Student: The target is an RNA polymerase sigma-70 factor (ECF subfamily) from Sphaerisporangium: MTSDESSVRPSVDWTPRDAGRPPDTRLAAMRAGFLALFEDEYHKVARFVMVNGAGREEALDATQAAFAEAWLLIQRRPEQWEAVRDPRAWIRTIALRTYRRPPDRRREPPTVLRSGPDETAWSGQDPGELTAQTLHVLQALRRLPPDVRTAMAFHIDGFRPVDIAVELGVTDQQARDLLKKGRRILTREADVIMARRGTDERRP

The starting nanobody is: QVQLQESGGGLVQAGGSLRLSCAVSGINVGYYDMYWYRQAPGKQRELVAIIVNYGFTEYADSAKGRFTISRDNTKNTVYLQMDNLKPEDTAVYYCNAKRLFSNYWGQGTQVTVSS

Backbone model:
Amino acid sequence: MTSDESSVRPSVDWTPRDAGRPPDTRLAAMRAGFLALFEDEYHKVARFVMVNGAGREEALDATQAAFAEAWLLIQRRPEQWEAVRDPRAWIRTIALRTYRRPPDRRREPPTVLRSGPDETAWSGQDPGELTAQTLHVLQALRRLPPDVRTAMAFHIDGFRPVDIAVELGVTDQQARDLLKKGRRILTREADVIMARRGTDERRP
Amino acid sequence: QVQLQESGGGLVQAGGSLRLSCAVSGINVGYYDMYWYRQAPGKQRELVAIIVNYGFTEYADSAKGRFTISRDNTKNTVYLQMDNLKPEDTAVYYCNAKRLFSNYWGQGTQVTVSS
């Protein structure tokens, strides 16, 4: 009886059979890549969750939980982490799920992840320090319909429509339509420009 | 035009095995979190097994150790292998696909376990 999963590797559930762990050097490289991802993306993921309606503390909690999930995946099932198509998208999706349905069973992050990678950049210059103009942009984004808002939040972070479609569970055309709708709504309001689209050329 | 179609149900004696299939069209199962639920007569629908789009699996206590969820991306199909079946496993089994803004259901397949 074949219980082997050798024919379907990256997207198949991990089975308890001898799936093989990566060599020690590959695992070390994977951990170093994770720490770089954590440092590069932590604050962007928190901002992404805030765009989607979270307060600052909720966004930080959800972000920490998402990175804790990734860290635990690397420790327990590193082959599954290697199969993640886009870790930047994965982290955002996990964080948003956590924010929407924070489970009581959420694991506490390891000590190394309990504070952000650069607390000076976040705690001293986080969104709470930013101008009222930045808050107005966030408020405008939050008024978008939920699916449009999430699509726009991914777009701000540089994701292409095809990648956005995967995360939302919609077609490529639907993702493009969501982005068109978001741009149209924000243009109609005239005074709101997504923070990523650039500086406010109109007086603040 | 997303469709999930379950098959492989039927009548089986206690201690036997069945493999359910959920053939999916209109979406790529590799990008979705896939679920099996079941509903016995007169009872509420309950979760049986989960496979998330990155390969983690989780099982209800009643299924753990006897049931295995798996996925074949080349056939765009999700499976539930059910071993050591018991009469209390008798139910309609449903396949379900979820993502951030989507939630699709199949129509179900009947599993009947006789004593």

Tutor: Nothing here is measured in a lab; the structures and the effects of all mutations are computed predictions.

Student: Numbering each chain sequentially, what does Y31W+G55P do? The binder's Tyr31, in CDR1, rests on target Val166, while Gly55, in CDR2, grazes target Gln80.

Tutor: The mutant underperforms in silico and has no reliable pose. Tryptophan may be too bulky, or proline may restrict the loop, but their effects can't be separated.

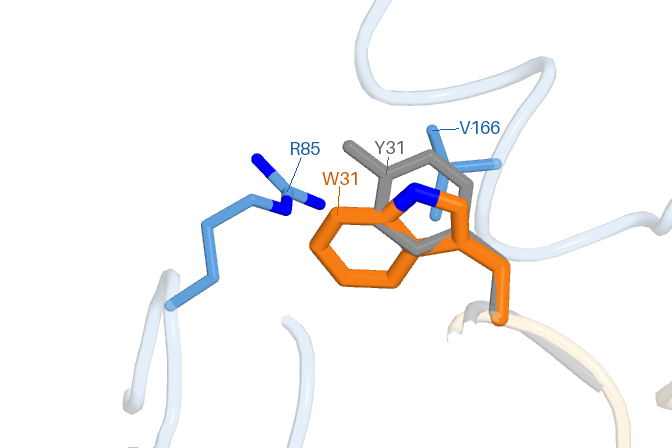
Y31W near target Arg85 and Val166, with the old side chain gray, the new one orange and target residues blue. In every panel, a dashed line is a polar contact in that particular model; the text follows the consensus of the predictions, so the two can differ.

Student: What about F101G? In CDR3, Phe101 lies against the target's Pro146, Asp147, Thr150 and Leu168, and shares a backbone hydrogen bond with Leu168.

Tutor: Predicted affinity falls sharply, and no trustworthy pose emerges. Glycine both removes the side chain and loosens the backbone, so either could be responsible.

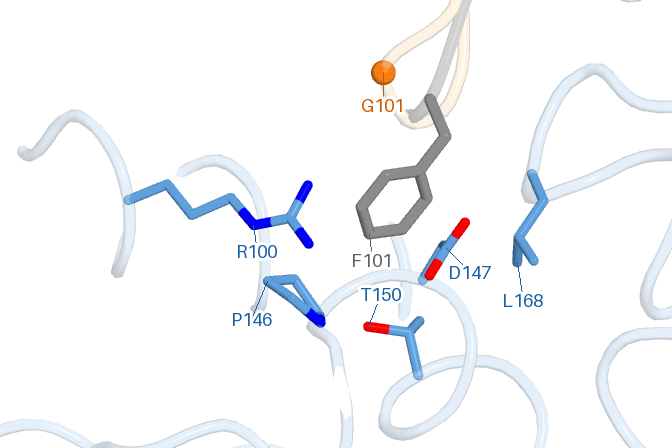
F101G with target Pro146, Asp147, Thr150 and Leu168.

Student: Tyr32, in CDR1, hydrogen-bonds to the backbone of target Gly169. How does Y32F fare?

Tutor: It outperforms the starting design in silico and becomes the baseline. The pose shifts, Phe32 packs against Gly169, and the binder's Leu100 loses touch with target Leu168. A ring lying against the glycine seems to serve better than the hydrogen bond.

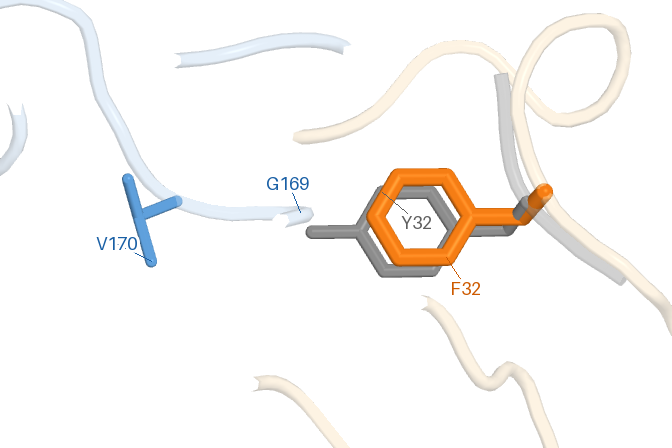
Y32F beside target Gly169 and Val170.

Student: And Y54I+F56M, in CDR2? Tyr54 contacts target Leu73 and Trp90, and Phe56 also leans on Leu73.

Tutor: The pair is predicted to be harmless but no help, so the baseline stays. In a shifted pose, Ile54 meets target Val84 and Trp90, while Met56 meets Leu73 and Gln80. This largely hydrophobic patch apparently accepts nonaromatic side chains too.

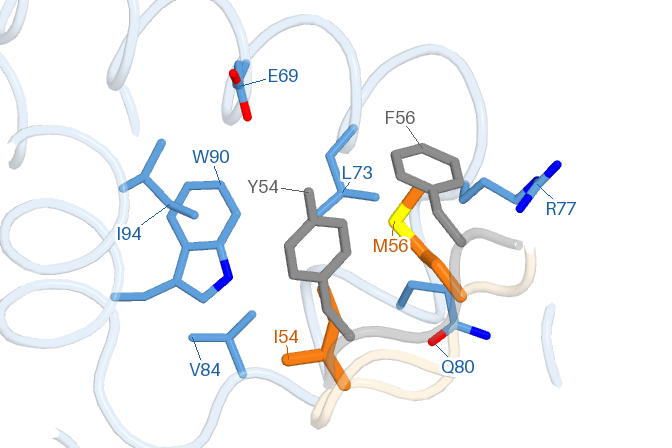
Y54I+F56M among target Leu73, Gln80, Val84 and Trp90.

Student: Asp33, in CDR1, forms a salt bridge with target Arg97. What happens with D33W?

Tutor: Predicted affinity decreases steeply, with no dependable pose. The likely cost is replacing the arginine's charge partner with a large, neutral ring.

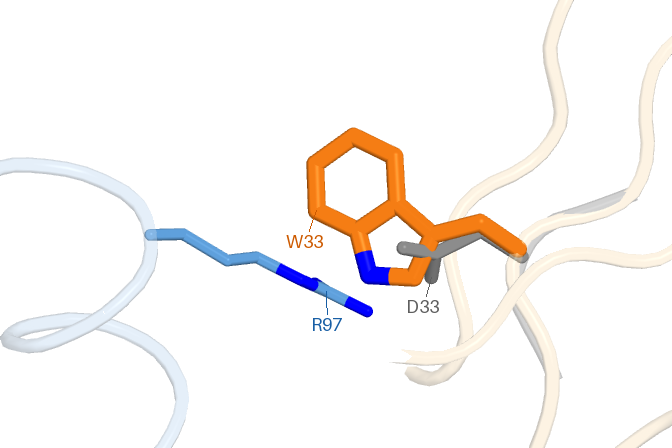
D33W next to target Arg97.

Student: How about N53K? Asn53, in CDR2, only brushes target Trp90.

Tutor: It is predicted to be very harmful, and the binder's placement becomes uncertain. That faint contact doesn't explain it. Perhaps asparagine supports the loop's shape, or a long, positive side chain fits poorly here.

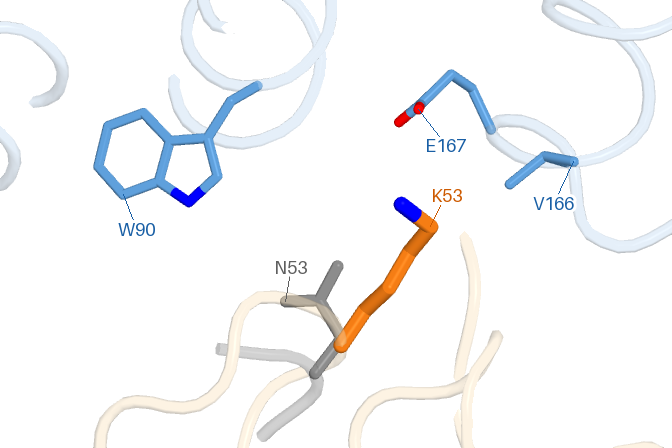
N53K with target Trp90, Val166 and Glu167.

Student: Back at the salt bridge between Asp33 and target Arg97, what does D33E do?

Tutor: Predicted affinity holds level, and the baseline keeps Asp33. Glu33 preserves the bridge and packs against Arg97, while the binder's Leu100 regains target Leu168. Taken with D33W, this suggests that negative charge matters more than exact length.

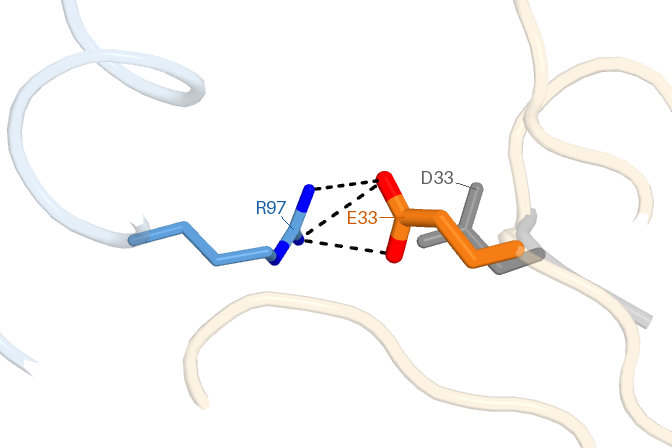
D33E facing target Arg97.

Student: What of Y31K+L100F? Tyr31 touches target Arg85 and Val166. Leu100, in CDR3, nestles against target Thr93, Leu96 and Glu167, its backbone hydrogen-bonding to target Arg100 and Glu167.

Tutor: This mutant underperforms badly in silico and yields no credible pose. Phenylalanine might crowd the space leucine fills between the target's helices, though the lysine could also contribute.

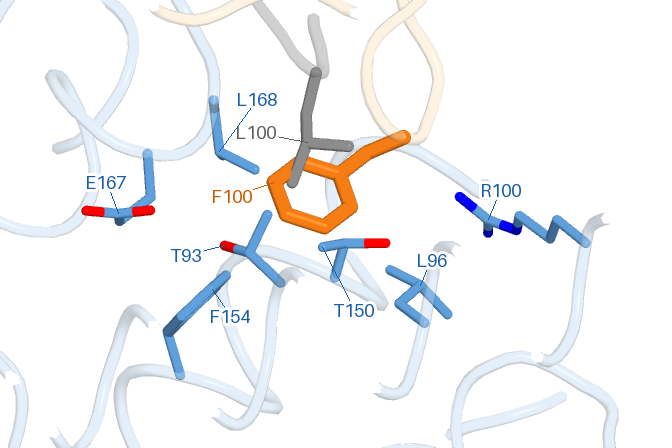
L100F among target Thr93, Leu96, Arg100 and Glu167.

Student: And Y31R+T57E? Tyr31 still rests on target Arg85 and Val166, whereas Thr57, in CDR2, has no lasting target contact.

Tutor: Predicted affinity rises, making this the new baseline. The pose shifts and Glu57 forms a salt bridge with target Arg77. The binder's Tyr54 gains hydrogen bonds to target Ala83 and Trp90, although its Arg99 loses contact with Leu168. Arg31 sits near the like-charged target Arg85, so the new bridge is the more plausible benefit, but neither mutation is tested alone.

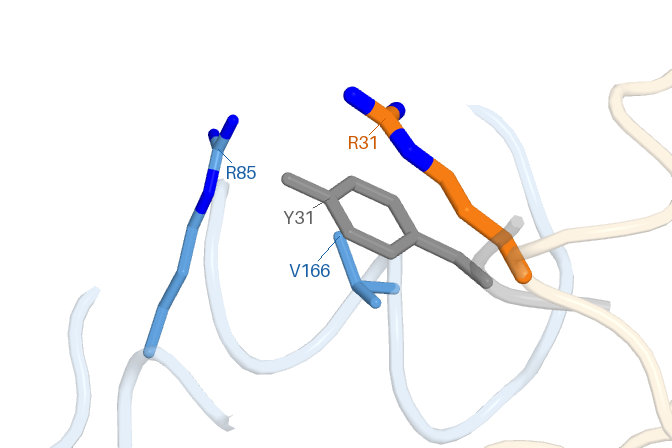
Y31R near target Arg85 and Val166.

Student: What does E57Y+Y104I give? Glu57 pairs with target Arg77, and Tyr104, in CDR3, skims target Gly169.

Tutor: The combination is predicted to be harmful and is dropped. Tyr57 holds Arg77 only by a backbone hydrogen bond, and Ile104 has no stable contact. As the pose moves, the binder's Arg31 gains a salt bridge with target Asp172, but Tyr54 and Gly55 lose hydrogen bonds. This fits a useful charge at binder position 57, without clearing Y104I.

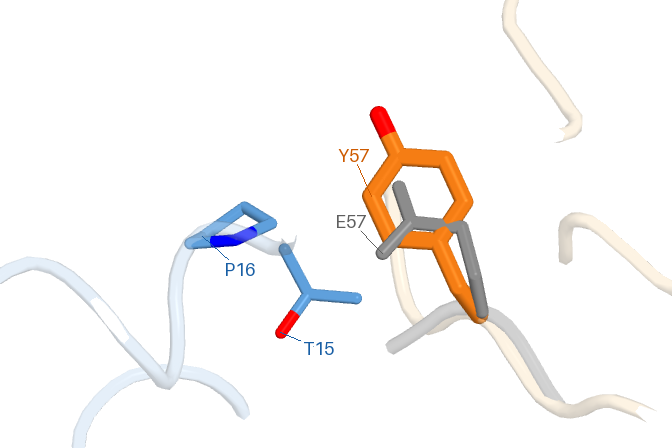
E57Y with target Thr15 and Pro16, the old binder overlaid on the new pose.

Student: How does Y54V do? Tyr54 packs against target Ala83, Val84 and Trp90, hydrogen-bonding to Ala83's backbone and, through its own backbone, to Trp90.

Tutor: Predicted affinity is essentially unchanged, so Tyr54 stays. Val54 touches target Gln80, Val84 and Trp90 and retains the backbone bond to Trp90. In this setting, a small hydrophobic side chain seems sufficient.

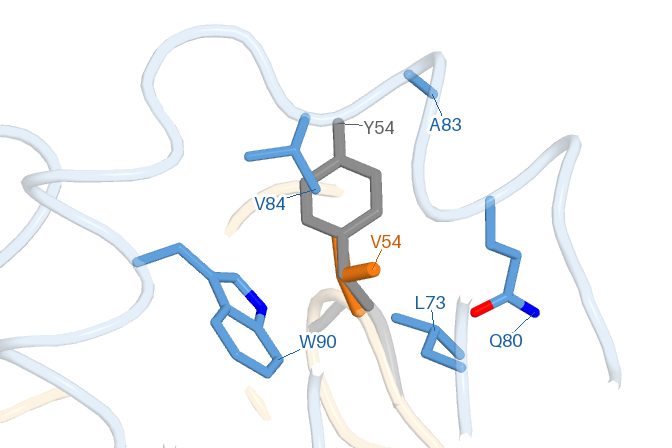
Y54V among target Gln80, Ala83, Val84 and Trp90.

Student: Phe32 lies against target Gly169. What about F32L?

Tutor: Predicted affinity falls a long way, leaving no convincing pose. Leucine is hydrophobic too, but its branched shape probably can't cover the glycine's exposed backbone as a flat ring does.

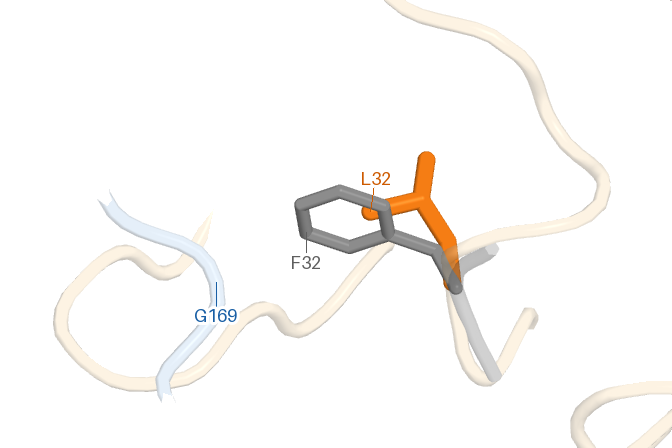
F32L beside target Gly169.

Student: And F101A? Phe101 still contacts target Pro146, Asp147, Thr150 and Leu168, with its backbone bond to Leu168.

Tutor: It is predicted to be helpful and joins the baseline. Ala101 keeps the Asp147 and Leu168 contacts and the backbone bond. The binder's Arg99 regains Leu168 and Ser102 adds a hydrogen bond to that residue's backbone, while Tyr54 loses its bond to Ala83. So the ring is dispensable. Alanine may let the loop settle closer, whereas glycine, tried on the starting design, may leave it too flexible or too bare.

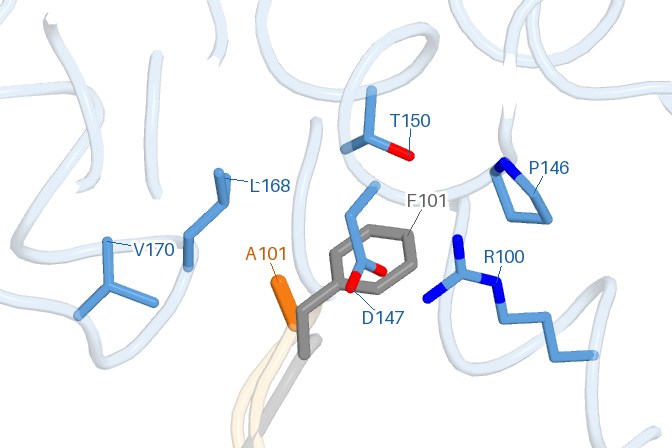
F101A with target Pro146, Asp147, Thr150 and Leu168.

Student: What happens with F32Q, again where Phe32 covers target Gly169?

Tutor: It heavily underperforms the baseline in silico, with no reliable pose. Tyrosine and phenylalanine both support a modelled complex, while leucine and glutamine don't, which points to a need for an aromatic ring.

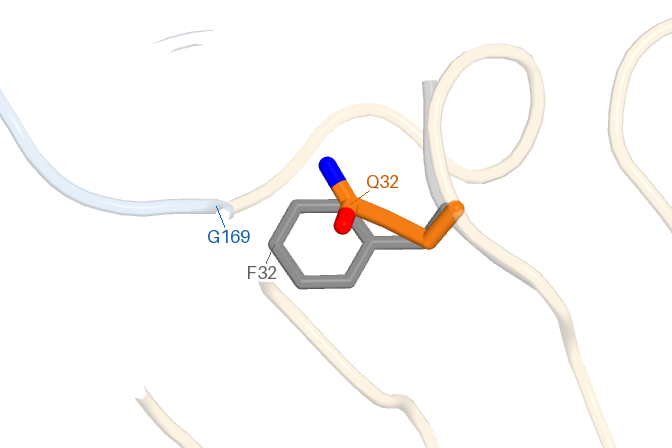
F32Q beside target Gly169.

Student: How about Y54V+E58D? Tyr54 now touches target Gln80, Ala83, Val84 and Trp90, and Glu58, at the end of CDR2, sits near the like-charged target Glu69.

Tutor: Predicted affinity decreases greatly, so neither is kept. Val54 only grazes target Leu73, Gln80, Trp90 and Ile94, and Asp58 has no persistent contact. Y54V alone is neutral on the earlier baseline, so suspicion falls on E58D or on the combination, now including Ala101. The contacts don't show why shortening Glu58 would hurt.

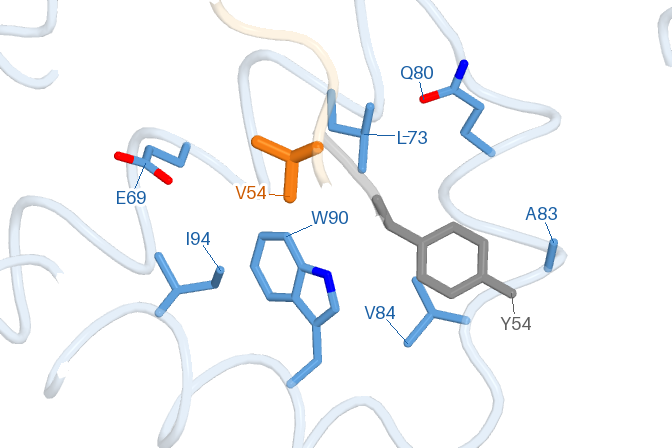
Y54V with target Leu73, Gln80, Trp90 and Ile94.

Student: What about G55Q+F56Y? Gly55's backbone hydrogen-bonds to target Arg77 and Gln80, and Phe56 packs against target Leu72, Leu73, Arg76 and Arg77.

Tutor: Together they are predicted to be very harmful. Gln55 touches Leu73 and hydrogen-bonds to Arg76, but Tyr56 merely brushes target Glu69, and Tyr54 loses its Ala83 contact and its backbone bond to Trp90. The loop may need glycine's freedom, or the added hydroxyl may not suit the patch; the mutant can't distinguish these.

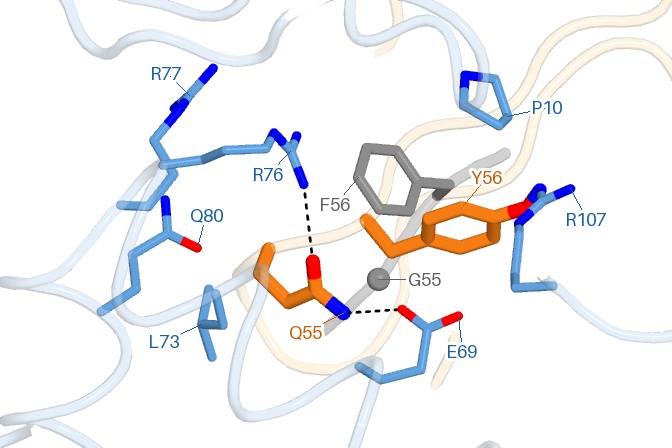
G55Q+F56Y near target Glu69, Leu73, Arg76, Arg77 and Gln80.

Student: Which design comes out best overall?

Tutor: The one carrying Y31R+Y32F+T57E+F101A, which far outperforms the start in silico and has a confidently predicted interface: QVQLQESGGGLVQAGGSLRLSCAVSGINVGRFDMYWYRQAPGKQRELVAIIVNYGFEEYADSAKGRFTISRDNTKNTVYLQMDNLKPEDTAVYYCNAKRLASNYWGQGTQVTVSS

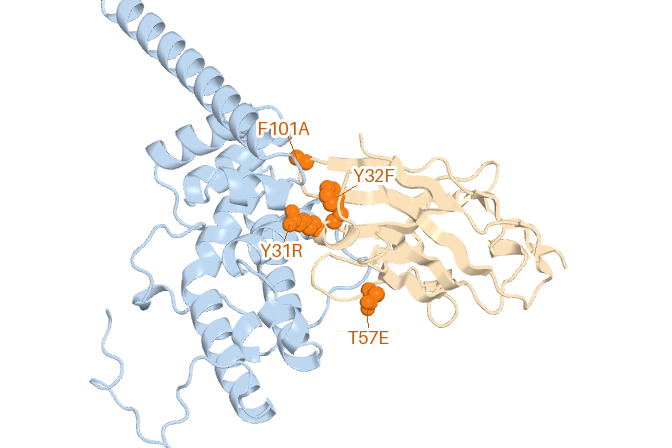
The final complex, with the target pale blue, the binder pale orange and side chains that differ from the start as orange spheres.

Student: So what does this target want from a binder?

Tutor: In CDR1, the predictions favor an aromatic ring at 32, preferably phenylalanine, against target Gly169, and an acidic residue at 33 for target Arg97.

In CDR2, they favor hydrophobic packing at 54 and 56 against the target's Trp90 and Leu73, with some latitude in shape. Glycine at 55 and glutamate at 57 engage target Arg77, though the evidence for both comes from paired mutations.

In CDR3, the modelled grip comes from Arg99 pairing with target Glu167, Leu100 tucked between helices, and backbone hydrogen bonds along target Glu167 to Gly169. Alanine is the preferred residue of those tried at 101.

The predictions argue against leucine or glutamine at binder position 32, tryptophan at 33, lysine at 53 and glycine at 101. Replacing the binder's Gly55, Glu58 or Leu100 also looks risky, although none is changed on its own.